A lone phenylalanine, set in a loop, was the only aromatic residue at the site examined on L-dopachrome isomerase from Parthenolecanium corni. The binder was a 118-residue nanobody. All structures and outcomes described here were computed, and none was tested at the bench.

Target sequence: MPRFQLQTNVSESKITPEFLKSTVQVVADMLGRSKEQVSVHVQGDQKICIGDTDGLSGIATLKSFGPHSDKDNKKYSIAICGHLNKTLGIPPNRVKIHFMAVTPSEIGTNNTTLHYILGGKD

Starting nanobody: QVQLVESGGGLVQAGGSLRLSCVVSGSDIARDTYGWYRQAPGKQRELVAAIIFKVYIRYVDSVKGRFTISKDNAKKTVYLQMNSLKPEDTADYFCNLIKFGLDITRVWGQGTQVTVSS

In silico complex, binder last:
Amino acid sequence: MPRFQLQTNVSESKITPEFLKSTVQVVADMLGRSKEQVSVHVQGDQKICIGDTDGLSGIATLKSFGPHSDKDNKKYSIAICGHLNKTLGIPPNRVKIHFMAVTPSEIGTNNTTLHYILGGKD
Amino acid sequence: QVQLVESGGGLVQAGGSLRLSCVVSGSDIARDTYGWYRQAPGKQRELVAAIIFKVYIRYVDSVKGRFTISKDNAKKTVYLQMNSLKPEDTADYFCNLIKFGLDITRVWGQGTQVTVSS
């Protein structure tokens, strides 16, 4: 279950349903996953500085099953930066992304974890 | 609609090998999670191996080092290579697609029987 979280100082009014759906699709395509498996959470109107600058920025986290190679993370960075630039106007050098690999044991849903859903045992 | 068709089961002597195949239609095999499960008579269906995305692979302890799960995206096929087979591996083997959407949904194949004689 990949999760993309973005905090940005872009106006909340630009965080439209269309933007959310297009972001789901970008994340699904870059990871090679079905869009039904992707969740996206975006907060606009956030207060952000990078160093002493306050231009349009995005701070993001991508949690997905790992491991991620350096080549894969570069590919994801290109896809995310390109999408945020095209849709929100955020310059690529003001996008900061944390890539975090997770295991089925680290994903909880429906009163259990994906570890047990896959048929794992204690 | 998604369909999974298993093949490659049969009778084999202990210490032998089999390769199970699961042909996937109606889904993009590269984008989903697949697993092999087995069910011996009178027992619950149990996980054998799962493959999530290209690289996350899990095995049940009893098959580690003997079984290998893999995918061939071009052939739309999920494999289970079973080496050093034991009589305890005798079961019906099932391929399963797992979708981690809002709800967790599963598609099962019909299964293929593996019998390991001593």

Numbering ran sequentially along each chain, without an antibody scheme, and residues are the binder's unless labelled as the target's. Each round mutated the baseline, the best design so far. The starting design had no reliable placement on the target, so its contacts were unknown.

Round 1 introduced p.Ile52Lys/p.Arg58Leu in CDR2 and p.Lys99Tyr in CDR3. With these, the nanobody was predicted to bind less tightly. Its placement stayed uncertain, offering no explanation.

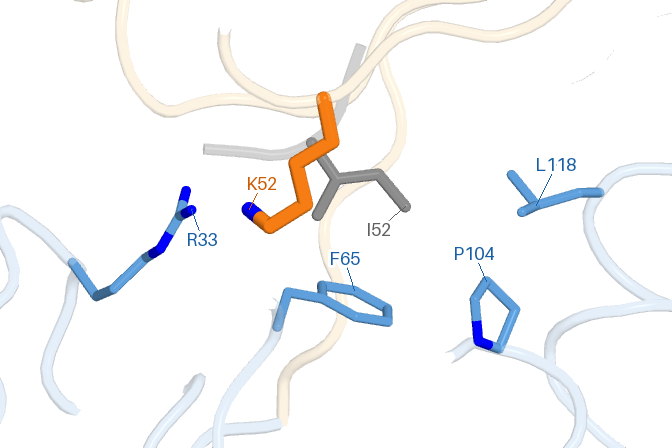
Mutation p.Ile52Lys is shown with target Arg33, Phe65 and Leu118 (old side chain gray, new orange, target blue). Throughout, dashed lines are the polar contacts of just the one model drawn; the text counts only contacts that most of the models share.

Round 2 changed one residue in each CDR with p.Thr33Ser/p.Phe53Trp/p.Lys99Asp. The computed effect was about neutral, and the baseline stood. Trp53 lay against target Arg33 and Phe65, Asp99 grazed target Ile117, and Ser33 had no consistent partner.

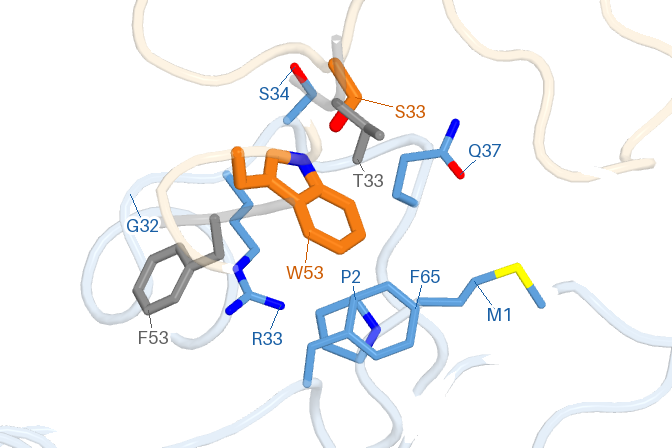
Mutations p.Thr33Ser/p.Phe53Trp are shown with target Arg33, Gln37 and Phe65.

Round 3 tried p.Val55Met/p.Arg106Tyr in CDR2 and CDR3. The pair probably left modelled binding just as tight and, still lacking a settled position, was not kept.

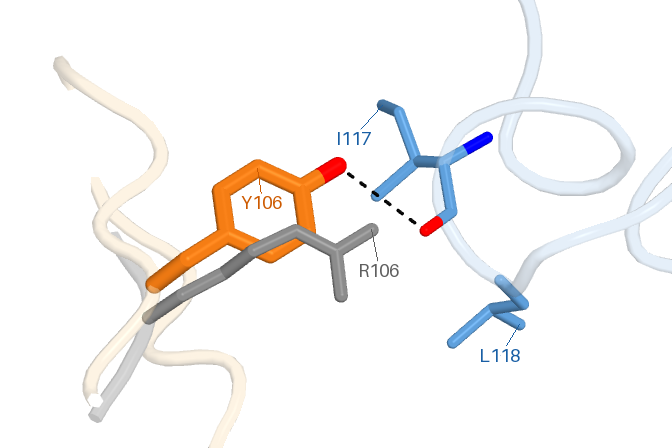
Mutation p.Arg106Tyr is shown with target Ile117 and Leu118.

Round 4 made p.Arg31Leu/p.Ile52Lys in CDR1 and CDR2. In the prediction, this mutant looked like a step backward. No contacts could be assigned, although both designs carrying Lys52 had now lost ground.

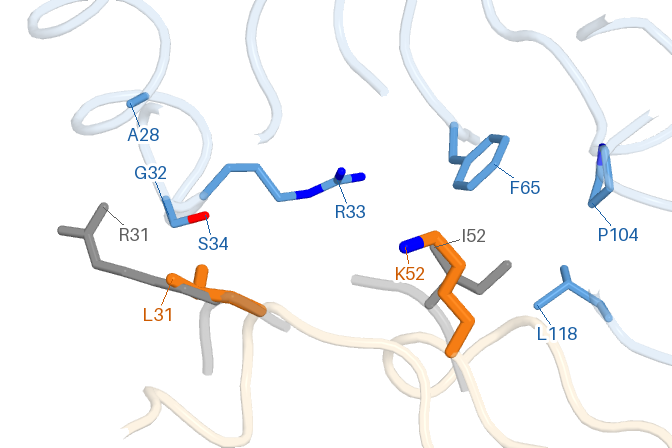
Mutations p.Arg31Leu/p.Ile52Lys are shown with target Gly32, Arg33 and Phe65.

Round 5 shortened three side chains with p.Arg31Asn/p.Ile52Val/p.Arg106Gly. Relative to the baseline, this weakened the predicted association, again without an interpretable interface.

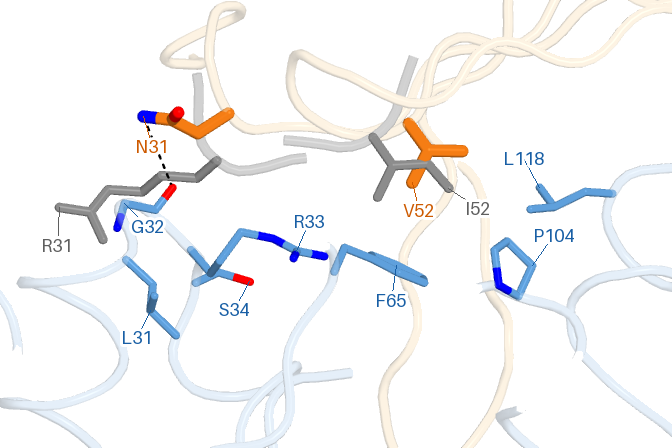
Mutations p.Arg31Asn/p.Ile52Val are shown with target Arg33, Phe65 and Leu118.

Round 6 replaced two arginines with p.Arg31Lys/p.Arg58Leu. The nanobody was predicted to bind more tightly and became the baseline. In a now defined complex, Lys31 rested on target Gly32 and Arg33, with backbone hydrogen bonds to target Arg33 and Gln37, while Leu58 met target Leu118. Leucine plausibly suited that nonpolar neighbour better than arginine, but neither mutation was tested alone.

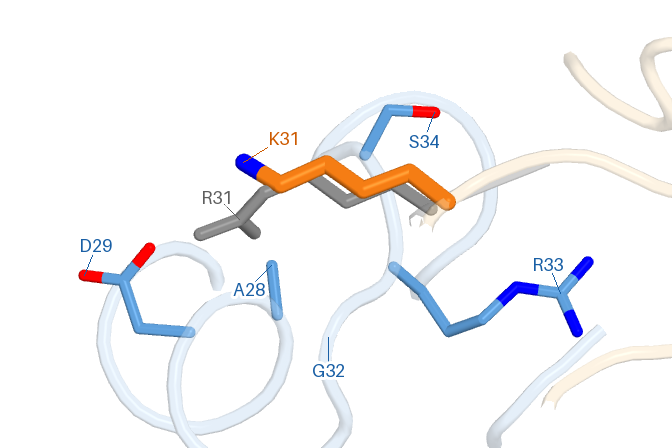
Mutation p.Arg31Lys is shown with target Gly32, Arg33 and Ser34.

Round 7 applied p.Phe100Arg/p.Ile104Gln to CDR3. Phe100 had contacted target Met1, Leu114, Ile117 and Leu118, and Ile104 had met target Ile117. The computed effect was strongly detrimental. The placement became unreliable, probably because polar side chains matched this hydrophobic patch poorly.

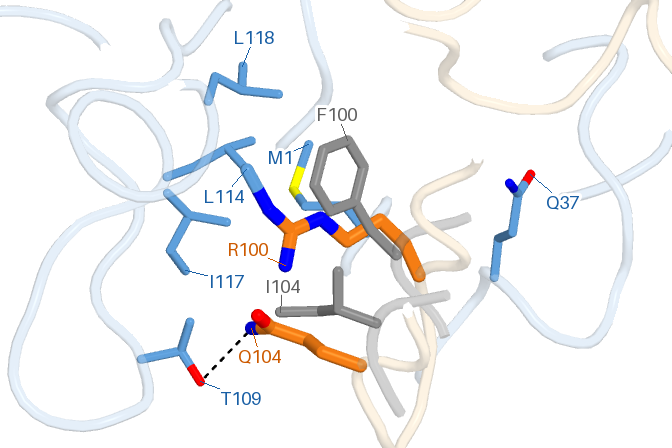
Mutations p.Phe100Arg/p.Ile104Gln are shown with target Met1, Leu114 and Ile117.

Round 8 tested p.Val55Arg/p.Arg106Asn. Val55 had lain on target Gly66 and Pro67, and Arg106 had hydrogen-bonded to the backbone of target Ile117. The pair left modelled binding less tight. No dependable complex emerged; asparagine may have been too short for that bond, or arginine awkward against the target loop.

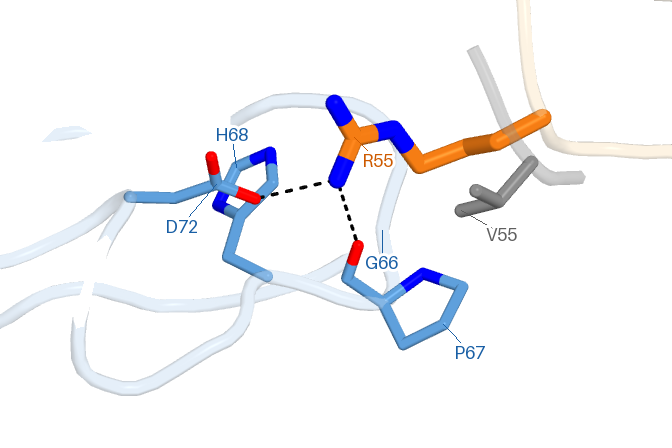
Mutation p.Val55Arg is shown with target Gly66, Pro67 and Asp72.

Round 9 introduced p.Thr33Ser/p.Ile52Phe/p.Tyr56Gly. Thr33 had brushed target Arg33 and Leu118, Ile52 had sat against target Phe65, Pro104 and Leu118, and Tyr56 had covered target Thr103 and Pro104. The mutant looked like a large step backward in the prediction. Its position was unresolved, perhaps through crowding at position 52 or loss of the tyrosine ring.

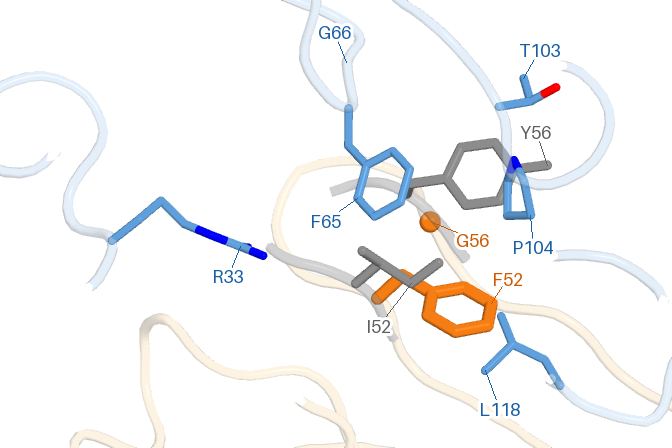
Mutations p.Ile52Phe/p.Tyr56Gly are shown with target Phe65, Thr103 and Pro104.

Round 10 made p.Lys54Arg/p.Tyr56Arg in CDR2. Lys54 had formed a salt bridge with target Asp72, while Tyr56 lay on target Thr103 and Pro104. The pair weakened the predicted association and left no trustworthy contacts. Since position 54 kept its charge, losing the ring seemed the likelier cause.

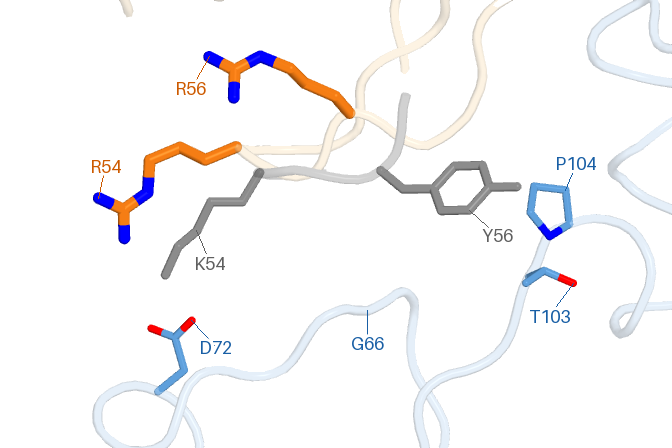
Mutations p.Lys54Arg/p.Tyr56Arg are shown with target Asp72, Thr103 and Pro104.

Round 11 tried p.Asp32Glu/p.Ile52Leu/p.Phe100Leu. Asp32 in CDR1 had hydrogen-bonded to target Gln37, while Ile52 and Phe100 held the nonpolar contacts described above. The nanobody was predicted to bind about as tightly, and the baseline stood. Glu32 kept the bond, Leu52 lost target Pro104, and Leu100 retained only target Met1 and Leu114. New packing of Ile104 on target Met1 may have compensated.

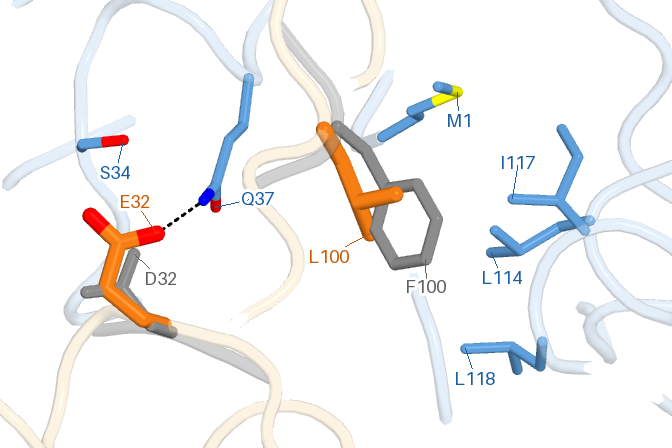
Mutations p.Asp32Glu/p.Phe100Leu are shown with target Met1, Gln37 and Leu114.

Round 12 combined p.Asp32Glu/p.Ile52Leu/p.Phe53Thr, repeating two mutations and removing a ring that had leaned on target Leu31 and Arg33. The computed effect was strongly favorable, and all three were carried forward. Glu32 hydrogen-bonded to target Ser34 and Gln37. Leu52 contacted target Phe65 and Leu118 and made a backbone hydrogen bond to target Arg33, while Thr53 and Tyr56 both reached target Phe65. Comparison with round 11 suggested that the smaller residue at 53 let CDR2 settle around that ring, although the designs also differed at position 100.

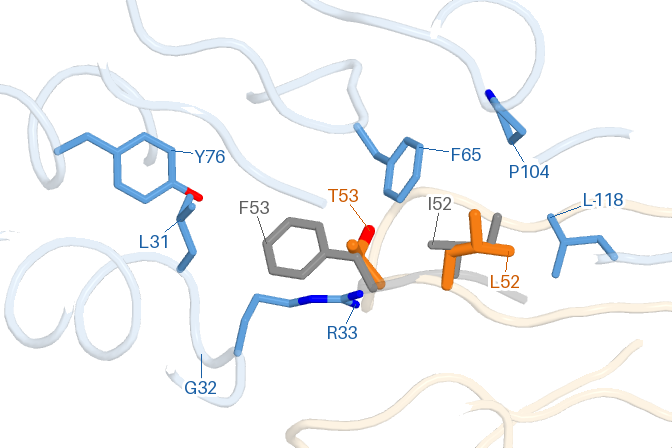
Mutations p.Ile52Leu/p.Phe53Thr are shown with target Arg33, Phe65 and Leu118.

Round 13 tested p.Leu52Met/p.Thr53Ala/p.Phe100Tyr. Leu52 and Thr53 had shared target Phe65, and Phe100 now lay on target Met1 and Leu114. The mutations left modelled binding less tight. Met52 added target Pro104, Ala53 shifted to target Arg33, and Tyr100 hydrogen-bonded to that arginine. However, the bonds from Lys31 to target Gln37 and from Glu32 to target Ser34 disappeared, possibly outweighing those gains.

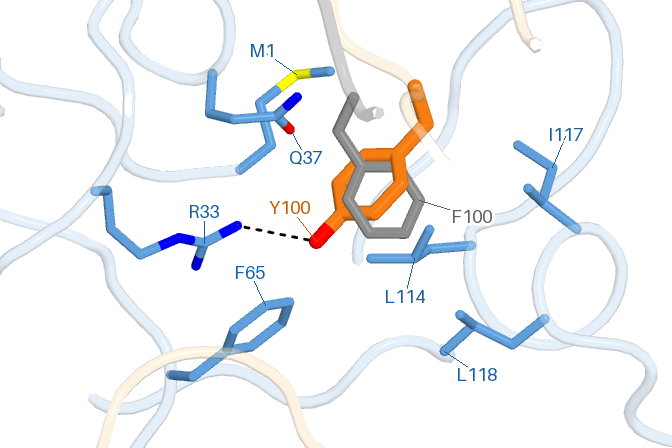
Mutation p.Phe100Tyr is shown with target Met1, Arg33, Gln37 and Leu114.

Round 14 introduced p.Thr33Val/p.Val55Asp/p.Phe100Leu. Thr33 had hydrogen-bonded to target Arg33, Val55 had skimmed target Gly66 and Pro67, and Phe100 had contacted target Met1 and Leu114. The mutant looked like an improvement in the prediction and became the baseline. Leu100 kept both partners, Val33 only grazed target Leu118, and Asp55 pressed on target Pro67, close to the like charge of target Asp72. With a hydrogen bond lost and a possible repulsion added, the contacts did not readily explain the gain.

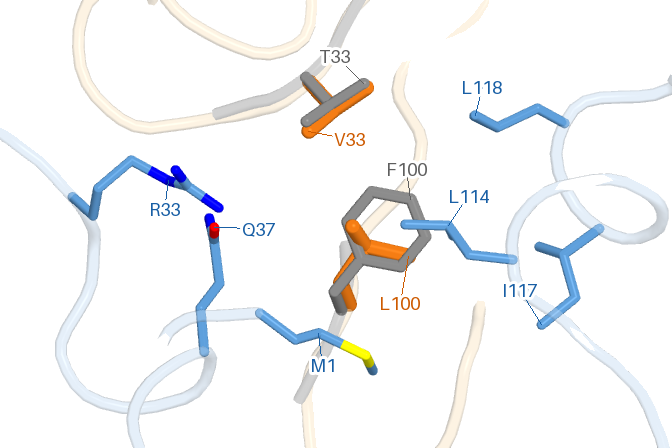
Mutations p.Thr33Val/p.Phe100Leu are shown with target Met1, Arg33, Leu114 and Leu118.

Round 15 made p.Tyr56Arg/p.Gly101Tyr/p.Arg106Gly. Tyr56 had covered target Phe65, Gly66 and Pro104, Gly101 had brushed target Met1 and Glu36, and Arg106 had bonded to the backbone of target Ile117. These greatly weakened the predicted association, and the complex became ill-defined. Removing two anchors while adding bulk to CDR3 offered several possible causes.

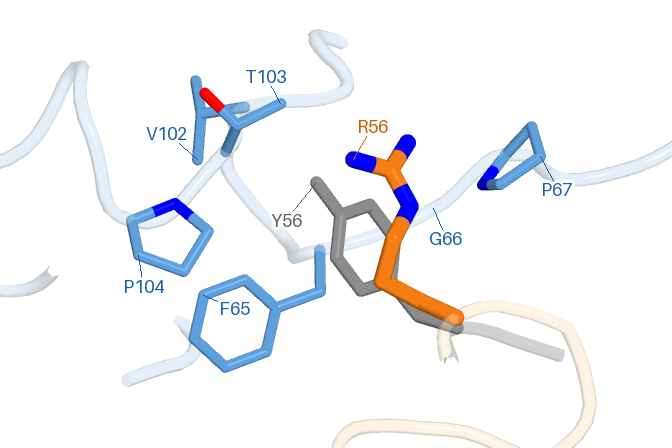
Mutation p.Tyr56Arg is shown with target Phe65, Gly66 and Pro104.

Round 16 tried p.Ile98Val/p.Lys99Arg in CDR3. Ile98 had scarcely reached target Leu118, and Lys99 had no regular partner. The nanobody was predicted to bind far less tightly. Contacts at both positions were unchanged, but Lys31 and Glu32 lost target Ser34, and Lys31 gained target Gly32. An indirect shift of CDR1 was possible, though it hardly explained so large a loss.

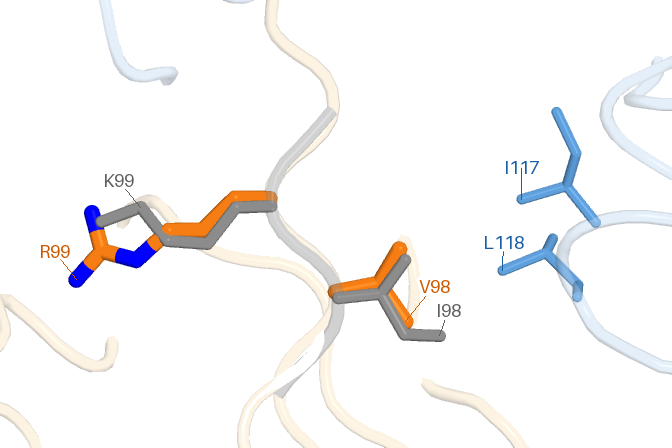
Mutations p.Ile98Val/p.Lys99Arg are shown with target Ile117 and Leu118.

Round 17 tested p.Thr105Gly/p.Arg106His. Thr105 had made no lasting contact, whereas Arg106 had bonded to the backbone of target Ile117. The computed effect was roughly neutral, and the pair was not adopted. His106 preserved the bond, suggesting that another donor could serve there.

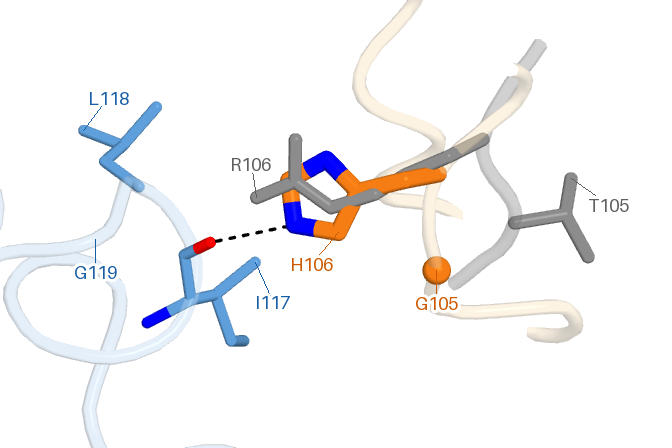
Mutations p.Thr105Gly/p.Arg106His are shown with target Ile117, Leu118 and Gly119.

Round 18 introduced p.Ala30Pro/p.Leu58Ile/p.Leu100Phe. Ala30 in CDR1 had grazed target Gly32, Leu58 had skimmed target Pro104 and Leu118, and Leu100 had rested on target Met1 and Leu114. The set left modelled binding less tight. Pro30 lost its contact, Ile58 behaved like leucine, and Phe100 added target Ile117. Proline may have constrained CDR1, but the contacts did not settle the cause.

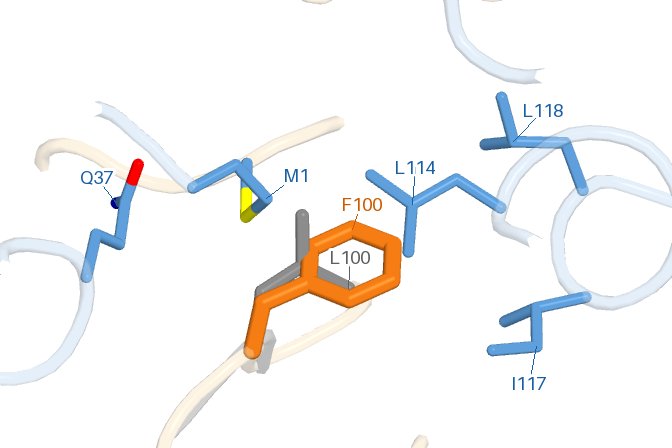
Mutation p.Leu100Phe is shown with target Met1, Leu114 and Ile117.

Round 19 made p.Leu52Val/p.Asp55Arg. Leu52 had spanned target Phe65 and Leu118, and Asp55 had lain on target Pro67 near target Asp72. The pair weakened the predicted association, even though Arg55 formed a salt bridge with target Asp72. Val52 made a backbone hydrogen bond to target Arg33 but lost target Leu118, while Thr53 lost target Arg33 and Tyr56 lost target Phe65. That packing may have mattered more than the charge pairing.

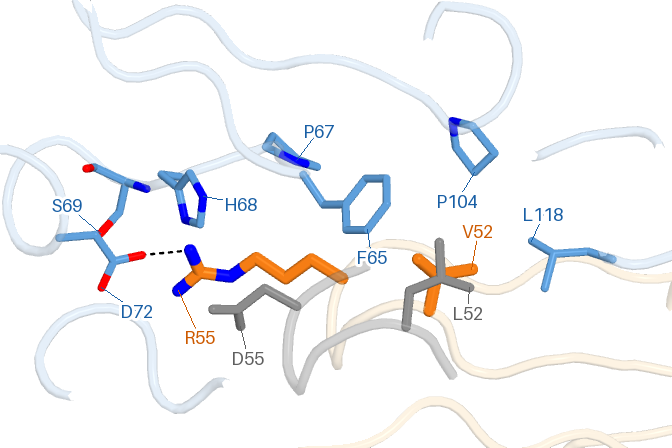
Mutations p.Leu52Val/p.Asp55Arg are shown with target Phe65, Pro67, Asp72 and Leu118.

The best design was that of round 14, predicted to bind far better than the start through a confidently modelled interface. It carried p.Arg31Lys/p.Asp32Glu/p.Thr33Val/p.Ile52Leu/p.Phe53Thr/p.Val55Asp/p.Arg58Leu/p.Phe100Leu.

Final nanobody: QVQLVESGGGLVQAGGSLRLSCVVSGSDIAKEVYGWYRQAPGKQRELVAAILTKDYILYVDSVKGRFTISKDNAKKTVYLQMNSLKPEDTADYFCNLIKLGLDITRVWGQGTQVTVSS

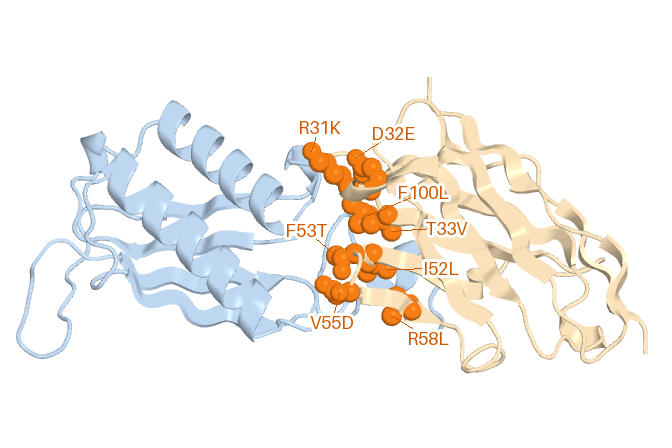
The final complex is shown with the target pale blue, the binder pale orange and side chains differing from the start as orange spheres.

Because mutations always came in groups, preferences at single positions remained inferences. The predictions favored a CDR2 fitted around target Phe65, with leucine at 52 also reaching target Leu118, a compact threonine at 53 and tyrosine at 56. Lys54 paired with target Asp72. In CDR1, they favored Lys31 and Glu32, which supplied hydrogen bonds to target Gln37 and, through Glu32, target Ser34.

In CDR3, the predictions favored nonpolar side chains at 100 and 104 against target Met1, Leu114 and Ile117, with leucine sufficient at 100, and a donor at 106 able to reach the backbone of target Ile117. Framework Tyr37, Glu46 and Leu47, never varied, engaged target Leu118, Lys121 and Gly119, respectively. Disfavored designs included those that put lysine, valine, methionine or phenylalanine at 52, placed arginine at 55, replaced Tyr56, made 100 and 104 polar, or changed 98 and 99 together, even conservatively.